Antibody variants against a DEK-C domain-containing protein

The target is a DEK-C domain-containing protein from Agaricomycetidae.

Target sequence: MPMPVGGGGFDVGGGGPSDAELEGAVQDVLRNADLNTVTKREVRRTLEERFGMDLMSRKATINAVIDMVLLSQ

Starting antibody Fv, with each chain numbered sequentially: VH: QVQLVQSGAEVKKPGASVKLSCKASGFTSGIRAISWVRQAPGQGLEWMGEIISVLDRINYAQKFQGRVTITADTSTSTAYMELSSLRSEDTAVYYCARIKATVVGDIINIYSPAFDSWGQGTLVTVSS VL: DIQMTQSPSSLSASVGDKVTITCHASQGISIYLAWYQQKPGKAPKPLIYAASNLQSGVPSRFSGGGSGADYTLTISSLQPEDFATYYCQQTLSTPWTFGQGTKVEIK

Here is the predicted structure of the unmutated complex.
């Protein structure tokens, strides 16, 4: 399958955030959240607002990142 | 396995301060979340506060607000607790404990801490 | 703050007995409750999280249950190593308050 010839331009938002970008964004969202009441759905919705796109296809990845940030020590 | 190793016993006079350390050792990456809990002789457990260093968040029990300072140095995997204006009733064993969020369903709440590893405790004696 | 009250404050039991300790919260805590075992001179040892989930390495004779504001820890057949003080802790909201403890002693 041929690779698309990328525009190479600045500010072109490819296919969405990388896993690393999601991890950083999850940390930022949780940094400001009420941890006693925040839900995984609220985190995802906040990420969708930040990235300006639907992230439903990344739900499992986002949930795994949330768990890693909060459960990993 | 994470192990939490605390600094040694302290004897202090009323009005002084004490700063205790809690070093995480093992194969985990850095300090992420640590709570401090104390236990006066013959008494129960009392939560003092926590630091969630990955999120830059610190929470104190209201009873200790203004007297307790909790910090972490992620480069050395060490958390600290400083308690100022010591009184005789501050005589206690002070524990650090690792906080880990528990999985309690996918949608409702994502943070419910479990204190799954505890340091050995540090006795602080406050006497004139 | 959510107050946690354990009952009884102490009990005497024999090896092989079934022991039940209760923990009452001043408000509903939605199963956000942990149990700890503490022996003299030692740090607390985690037993149960989220009301009913055993921590790794905890013997199956320990079990937890309850909902709302009322929770229990049960030891189905008490062993010599189970004589200790047990604490509940609510994990719904800060401050993460503990019960006052229940001392389980040899009869």
């Amino acid at each position: 399958m041929p690779m698309p010839v990328g525009g190479g331009g600045f500010d072109v938002g490819g296919g969405g955030p990388s896993d690393a970008e999601l991890e950083g964004a999850v940390q930022d969202v949780l940094r400001n959240a009420d941890l006693n009441t925040v839900t995984k759905r609220e985190v995802r919705r906040t990420l969708e607002e930040r990235f300006g796109m639907d992230l439903m296809s990344r739900k499992a990845t986002i949930n795994a990142v949330i768990d890693m940030v909060l459960l990993s020590q | 396995q994470v192990q939490l190793v605390q600094s040694g016993a302290e004897v202090k006079k009323p009005g002084a301060s004490v700063k205790l350390s809690c070093k995480a050792s093992g194969f985990t990456s850095g300090i992420r979340a640590i709570s401090w809990v104390r236990q006066a002789p013959g008494q129960g457990l009392e939560w003092m506060g926590e630091i969630i260093s990955v999120l830059d968040r610190i929470n104190y029990a209201q009873k200790f607000q203004g007297r307790v300072t909790i910090t972490a140095d992620t480069s050395t995997s060490t958390a600290y607790m400083e308690l100022s204006s010591l009184r005789s009733e501050d005589t206690a064993v002070y524990y650090c404990a690792r906080i880990k969020a528990t999985v309690v369903g996918d949608i409702i709440n994502i943070y419910s801490p479990a204190f799954d590893s505890w340091g050995q405790g540090t006795l602080v004696t406050v006497s004139s | 703050d959510i107050q946690m009250t354990q009952s009884p404050s102490s009990l005497s039991a024999s090896v092989g007995d079934k022991v039940t300790i209760t923990c009452h919260a001043s408000q509903g805590i939605s199963i956000y409750l942990a149990w700890y075992q503490q022996k003299p001179g030692k740090a607390p040892k985690p037993l149960i999280y989220a009301a009913s989930n055993l921590q790794s390495g905890v013997p199956s004779r320990f079990s937890g249950g309850g909902s709302g504001a009322d929770y229990t820890l049960t030891i189905s057949s008490l062993q010599p190593e189970d004589f200790a003080t047990y604490y509940c802790q609510q994990t719904l909201s800060t401050p993460w308050t503990f019960g006052q403890g229940t001392k389980v002693e040899i009869k």

All structures and effects on binding described here come from a prediction model, not from laboratory measurement.

The first variant, heavy A33L's small-to-large swap written A33->L and joined by A101->P + I107->K on the same chain, is predicted to improve binding. P101 still packs on target L70 but, having no amide hydrogen, loses alanine's backbone hydrogen bond to it. Heavy L33 makes no steady contact, and K107 only grazes the target. The larger shift is along CDR-H3, where heavy I108 takes over from I110 in pairing with the backbone of target V38, and heavy D106 gains a backbone bond to target K40. This new register may explain the gain. The variant becomes the parent sequence.

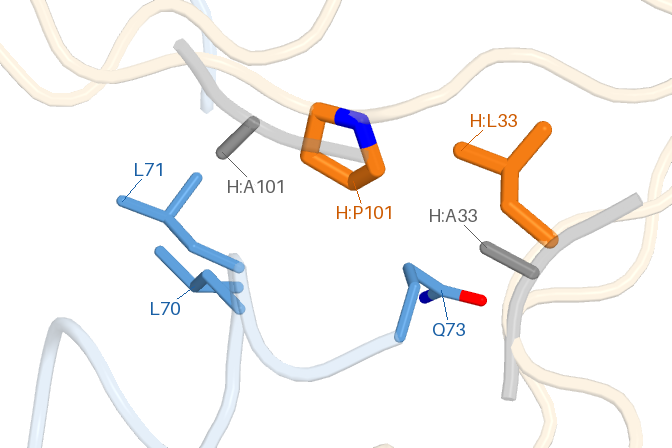
Heavy A101->P and A33->L near target L70, L71 and Q73, with old side chains gray, new ones orange and target residues blue. The close-ups each come from a single predicted structure, whose polar contacts are dashed; the discussion ignores those that don't recur across predictions.

Heavy T28->V + R32->K + L55->M is disfavored by the calculation, and the parent sequence stays. In the parent, R32 in CDR-H1 hydrogen-bonds to the backbone of target V69 and S72, L55 in CDR-H2 packs on target Q27 and L30, and T28 has no steady contact. The variant cannot be placed reliably, so the cause is uncertain, though lysine offers fewer hydrogen-bond donors than arginine.

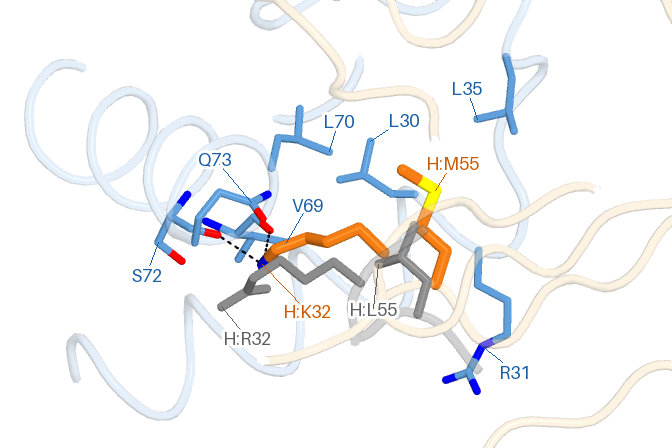
Heavy L55->M and R32->K with target L30, R31, V69 and S72.

The calculation disfavors heavy V54->I + T102->S + I110->R, and the changes are dropped. I54 packs on target V69 as valine does, while S102 gives up a marginal contact with target L71. R110 still lies against target L35 but loses the backbone hydrogen bond to it, and heavy R32 stops packing on target Q73. A long, charged side chain may sit poorly beside this leucine.

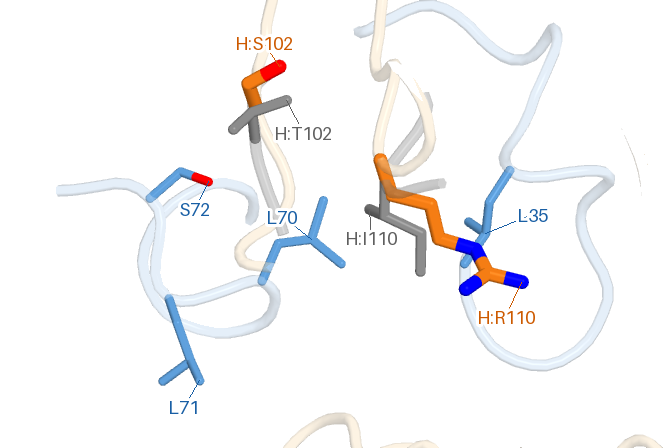
Heavy I110->R and T102->S with target L35, L70 and L71.

Heavy R32->K + L55->Y + D106->P is predicted to impair binding severely and is set aside. No dependable model of the complex emerges. Proline cannot donate a backbone hydrogen bond, which could break the pairing of heavy D106 with target K40, but the contacts of heavy R32 and L55 are at risk too.

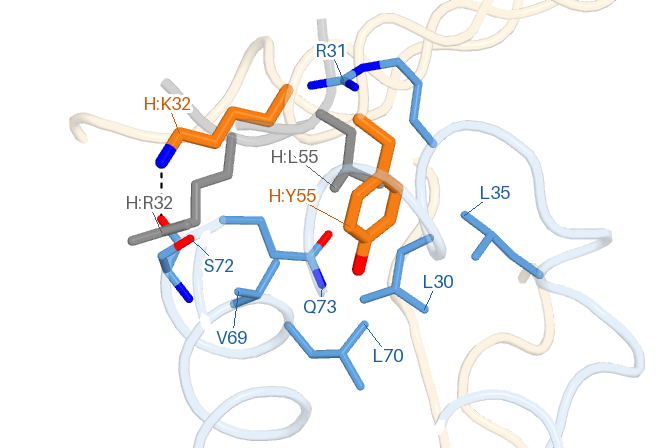
Heavy L55->Y and R32->K with target L30, R31, V69 and S72.

Heavy I52->F + I110->A is strongly favored by the calculation. In CDR-H2, I52 only brushes target L35, whereas F52 packs on both L35 and L70. A110 keeps its backbone bond and packing with target L35, so a methyl group appears sufficient there. Heavy I108 also gains packing on target L35, heavy L55 replaces V54 against target V69, and heavy S29 bonds to the backbone of target Q73. The larger ring and the trimmed side chain plausibly give a closer hydrophobic fit together, although neither is tested alone. This is the new parent sequence.

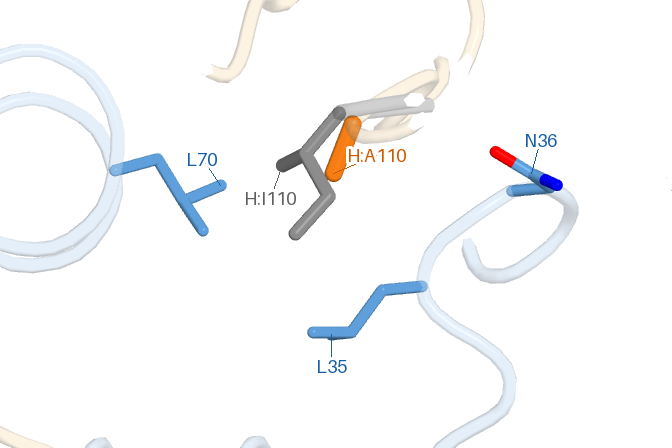
Heavy I110->A with target L35, N36 and L70.

With heavy R57->W + V103->W + D106->Q, binding is predicted to be greatly impaired, and the parent sequence is kept. In the parent, R57 in CDR-H2 hydrogen-bonds to the backbone of target L30, R31 and A33, at the end of a helix. Heavy V103 packs on target L70 and L71, and D106 bonds to the backbone of target K40 and R41. The variant has no trustworthy placement, so lost polar contacts cannot be distinguished from crowding by the tryptophans.

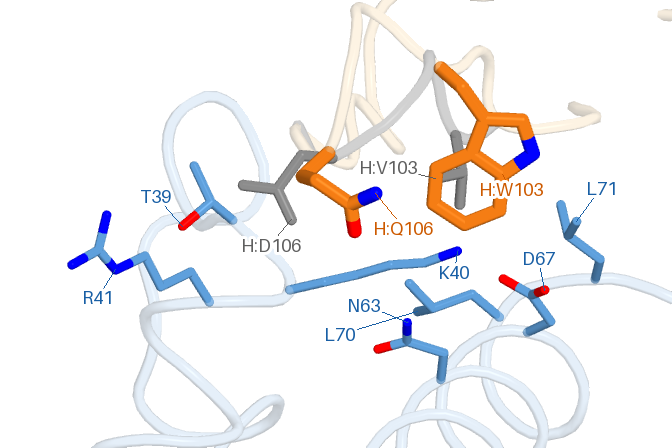
Heavy V103->W and D106->Q with target K40, R41, L70 and L71.

Heavy S29->H + R57->I is strongly disfavored and is not retained. I57 still packs on target R31, but the side-chain hydrogen bonds are gone, as is the packing on target L35. H29 trades the bond to target Q73 for packing on S72, and heavy N109 loses its backbone pairing with target L35. The end of a helix exposes carbonyl oxygens, which arginine can satisfy and isoleucine cannot, and this is probably the larger loss.

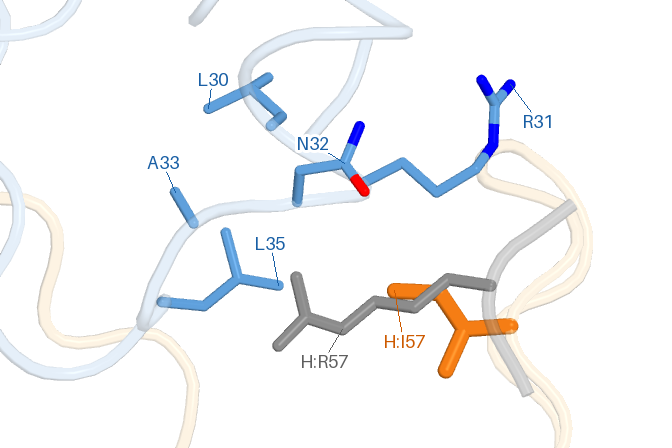
Heavy R57->I with target L30, R31, A33 and L35.

For heavy L55->A + D56->R + I108->F, the calculation is strongly unfavorable, and the parent sequence stands. F108 keeps isoleucine's contacts and extends to target L30, T39 and K40. R56 gains hydrogen bonds to target G24 and Q27 and a salt bridge with D28, but brings its positive charge close to target R31. A55 is too short to keep leucine's packing on target Q27, L30 and V69, and its backbone bond to R31 is lost. That loss and the charge repulsion may outweigh the added contacts.

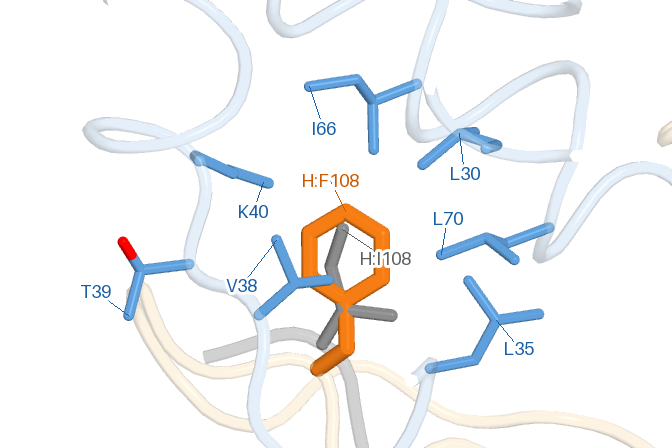
Heavy I108->F with target L30, L35, V38, K40, I66 and L70.

Heavy T102->Q + V103->L + light L92->Y leaves predicted binding about unchanged, so the parent sequence remains. Q102, like threonine, only skims target L71. L103 keeps its packing on target L71 and exchanges L70 for K40. Light Y92 in CDR-L3 loses the backbone hydrogen bond to target N36. The effects may be small or may cancel.

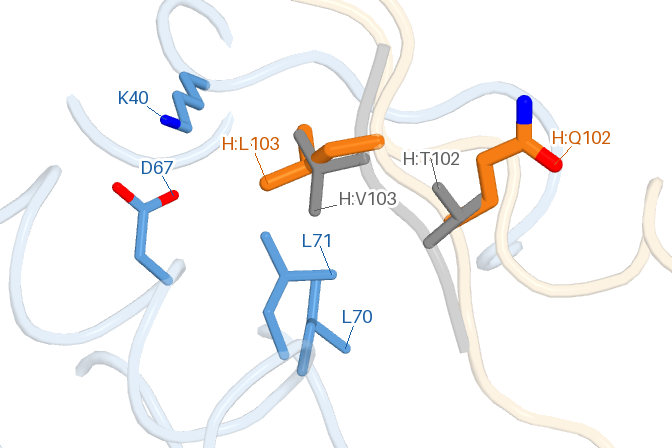
Heavy V103->L and T102->Q with target K40, L70 and L71.

Heavy L55->Y + R57->L + N109->K is predicted to impair binding markedly and is discarded. The complex is too uncertain for new contacts to be read. Leucine cannot reproduce the side-chain hydrogen bonds of heavy R57, and the other changes involve the packing of heavy L55 and the backbone pairing of heavy N109 with target L35.

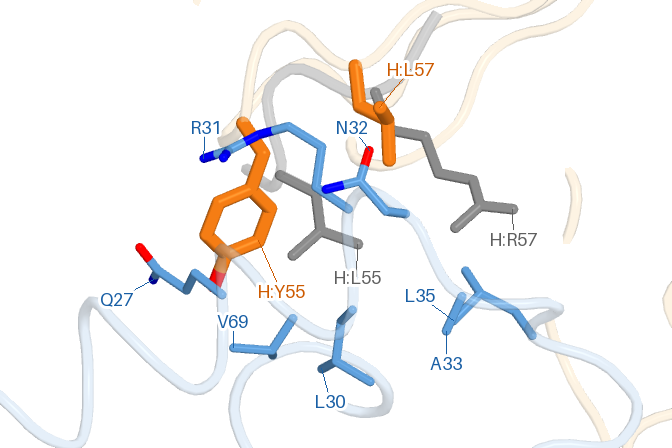
Heavy L55->Y and R57->L, overlaid on the parent's pose, with target Q27, L30, R31, A33 and L35.

The calculation strongly disfavors heavy L55->Q + R57->Y, which is not carried forward. The binding geometry is again unresolved. Glutamine puts a polar amide where leucine meets target L30 and V69, and tyrosine's hydroxyl is probably a poor substitute for a guanidinium group facing backbone carbonyls.

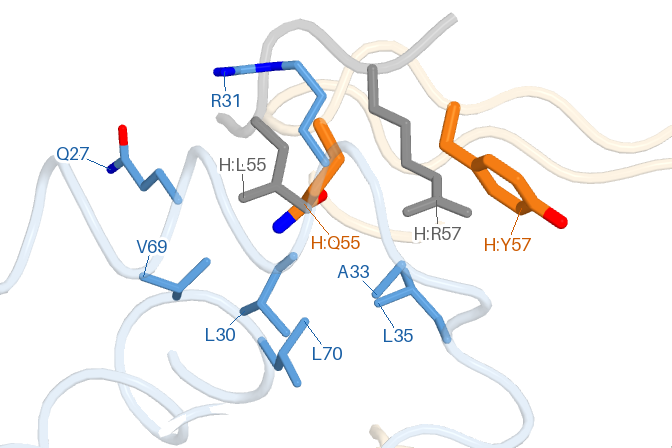
Heavy L55->Q and R57->Y with target Q27, L30, R31, A33 and V69.

A large impairment of binding is predicted for heavy L55->K + I108->V + N109->D, leaving the parent sequence in place. The model settles on no reliable arrangement. In the parent, I108 packs among target L35, V38, I66 and L70, a hydrophobic patch that valine might fill less well. K55 would also bring a positive charge near target R31, and D109 alters a residue that pairs with target L35.

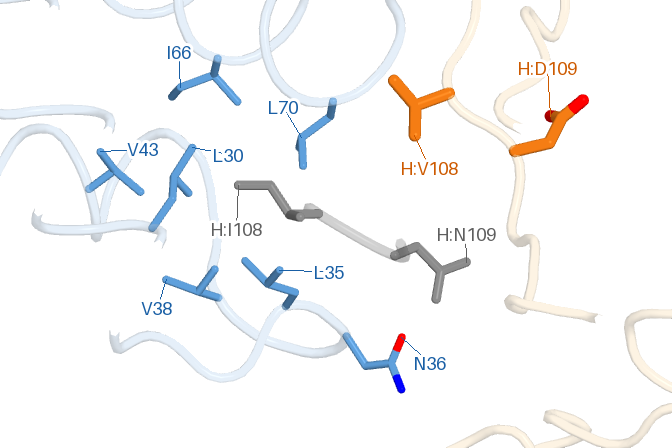
Heavy I108->V and N109->D, overlaid on the parent's pose, with target L35, N36, V38, I66 and L70.

Heavy R57->M + Y111->V is heavily disfavored by the calculation and is dropped, with no credible geometry to inspect. Methionine approaches arginine's length but lacks its charge and hydrogen-bond donors. Valine removes the ring with which heavy Y111 packs on target L35 and N36. Either loss could account for the result.

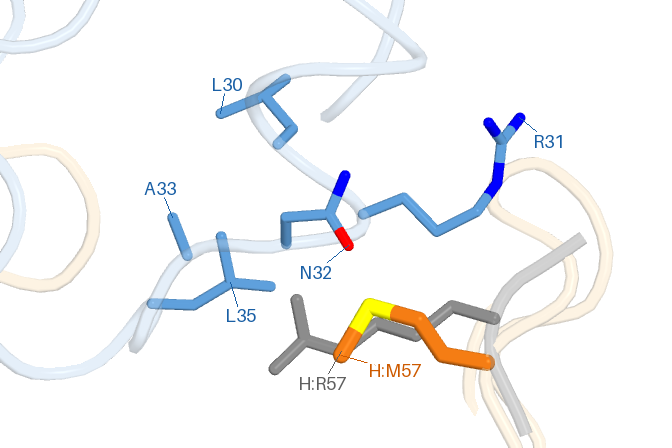
Heavy R57->M with target L30, R31, A33 and L35.

Heavy L55->T + Y111->F + light Y32->K is predicted to impair binding sharply, and the parent sequence is retained. In the parent, light Y32 in CDR-L1 packs on target N36 and hydrogen-bonds to its backbone. Lysine removes that ring, heavy F111 lacks only a hydroxyl, and heavy T55 is shorter and more polar than leucine. Since the variant's position on the target is uncertain, these effects cannot be separated.

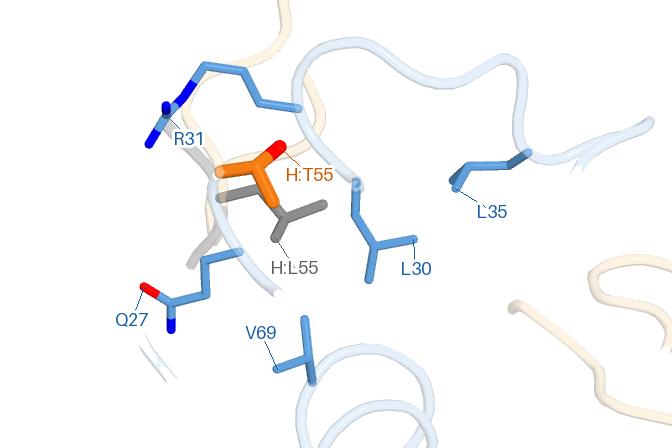
Heavy L55->T with target Q27, L30, R31 and V69.

Heavy T102->E + V103->I + light T94->L is favored by the calculation and becomes the parent sequence. I103 keeps valine's packing on target L70 and L71 and adds K40, whereas leucine at this position reaches K40 but gives up L70. The extended packing is a plausible source of the gain, though it is not isolated. Heavy E102 remains peripheral, and light L94 has no steady contact. Heavy S29 loses its contacts with target Q73, which suggests that they are dispensable.

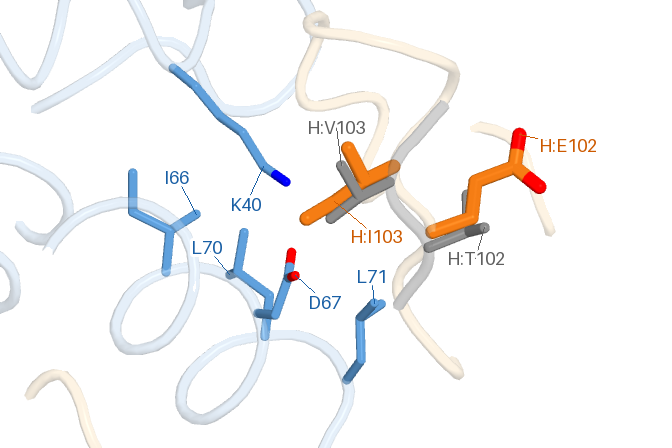
Heavy V103->I and T102->E with target K40, L70 and L71.

Heavy P101->S + N109->R is predicted to impair binding greatly and is not kept. S101, like proline, meets the target only lightly, and heavy K100 gains packing on target S72. R109 loses the backbone hydrogen bond to target L35 and merely grazes L35 and N36. Asparagine and proline may both help hold CDR-H3 in the shape needed for that pairing.

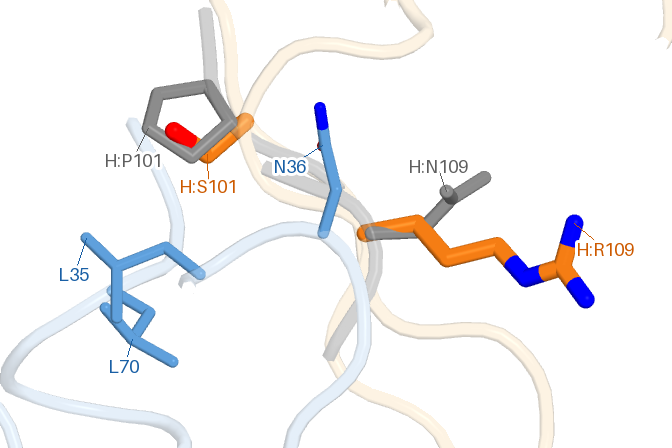
Heavy P101->S and N109->R with target L35, N36 and L70.

The best design overall carries heavy A33->L + I52->F + A101->P + T102->E + V103->I + I107->K + I110->A and light T94->L. The calculation strongly favors it over the starting antibody and models its interface with confidence.

Final sequence: VH: QVQLVQSGAEVKKPGASVKLSCKASGFTSGIRLISWVRQAPGQGLEWMGEIFSVLDRINYAQKFQGRVTITADTSTSTAYMELSSLRSEDTAVYYCARIKPEIVGDKINAYSPAFDSWGQGTLVTVSS VL: DIQMTQSPSSLSASVGDKVTITCHASQGISIYLAWYQQKPGKAPKPLIYAASNLQSGVPSRFSGGGSGADYTLTISSLQPEDFATYYCQQTLSLPWTFGQGTKVEIK

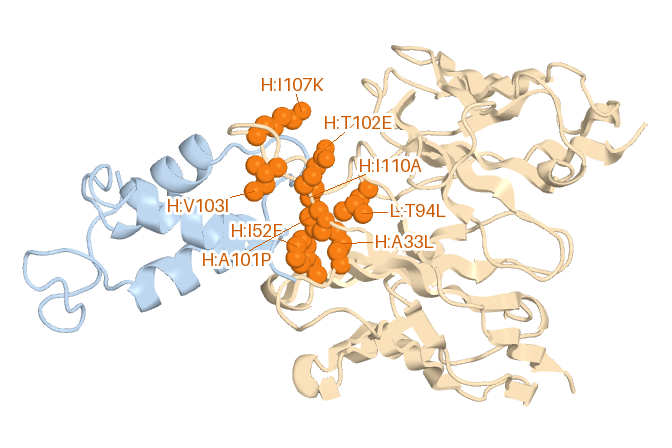
The final complex, with the target pale blue, the antibody pale orange and side chains that differ from the start as orange spheres.

The predictions favor a binder that covers the hydrophobic surface around target L35 and L70 and pairs with the neighboring backbone. That means an aromatic ring at heavy 52, isoleucine at heavy 103 and 108, and a small side chain at heavy 110. Heavy D106, I108, N109 and A110 form backbone bonds with target K40, V38 and L35, while heavy Y111 and light Y32, T91 and L92 surround target N36. In CDR-H2, the calculation prefers leucine at heavy 55 against target Q27, L30 and V69, and arginine at heavy 57 to cap the helix end.

Every variant replacing heavy L55, R57, D106, I108, N109 or Y111 is disfavored, although always alongside other changes. The predictions thus argue against removing the hydrogen-bond donors at heavy 57, placing positive charge near target R31, or disturbing the CDR-H3 backbone pairing, while a peripheral position such as heavy 102 appears to tolerate varied polar residues.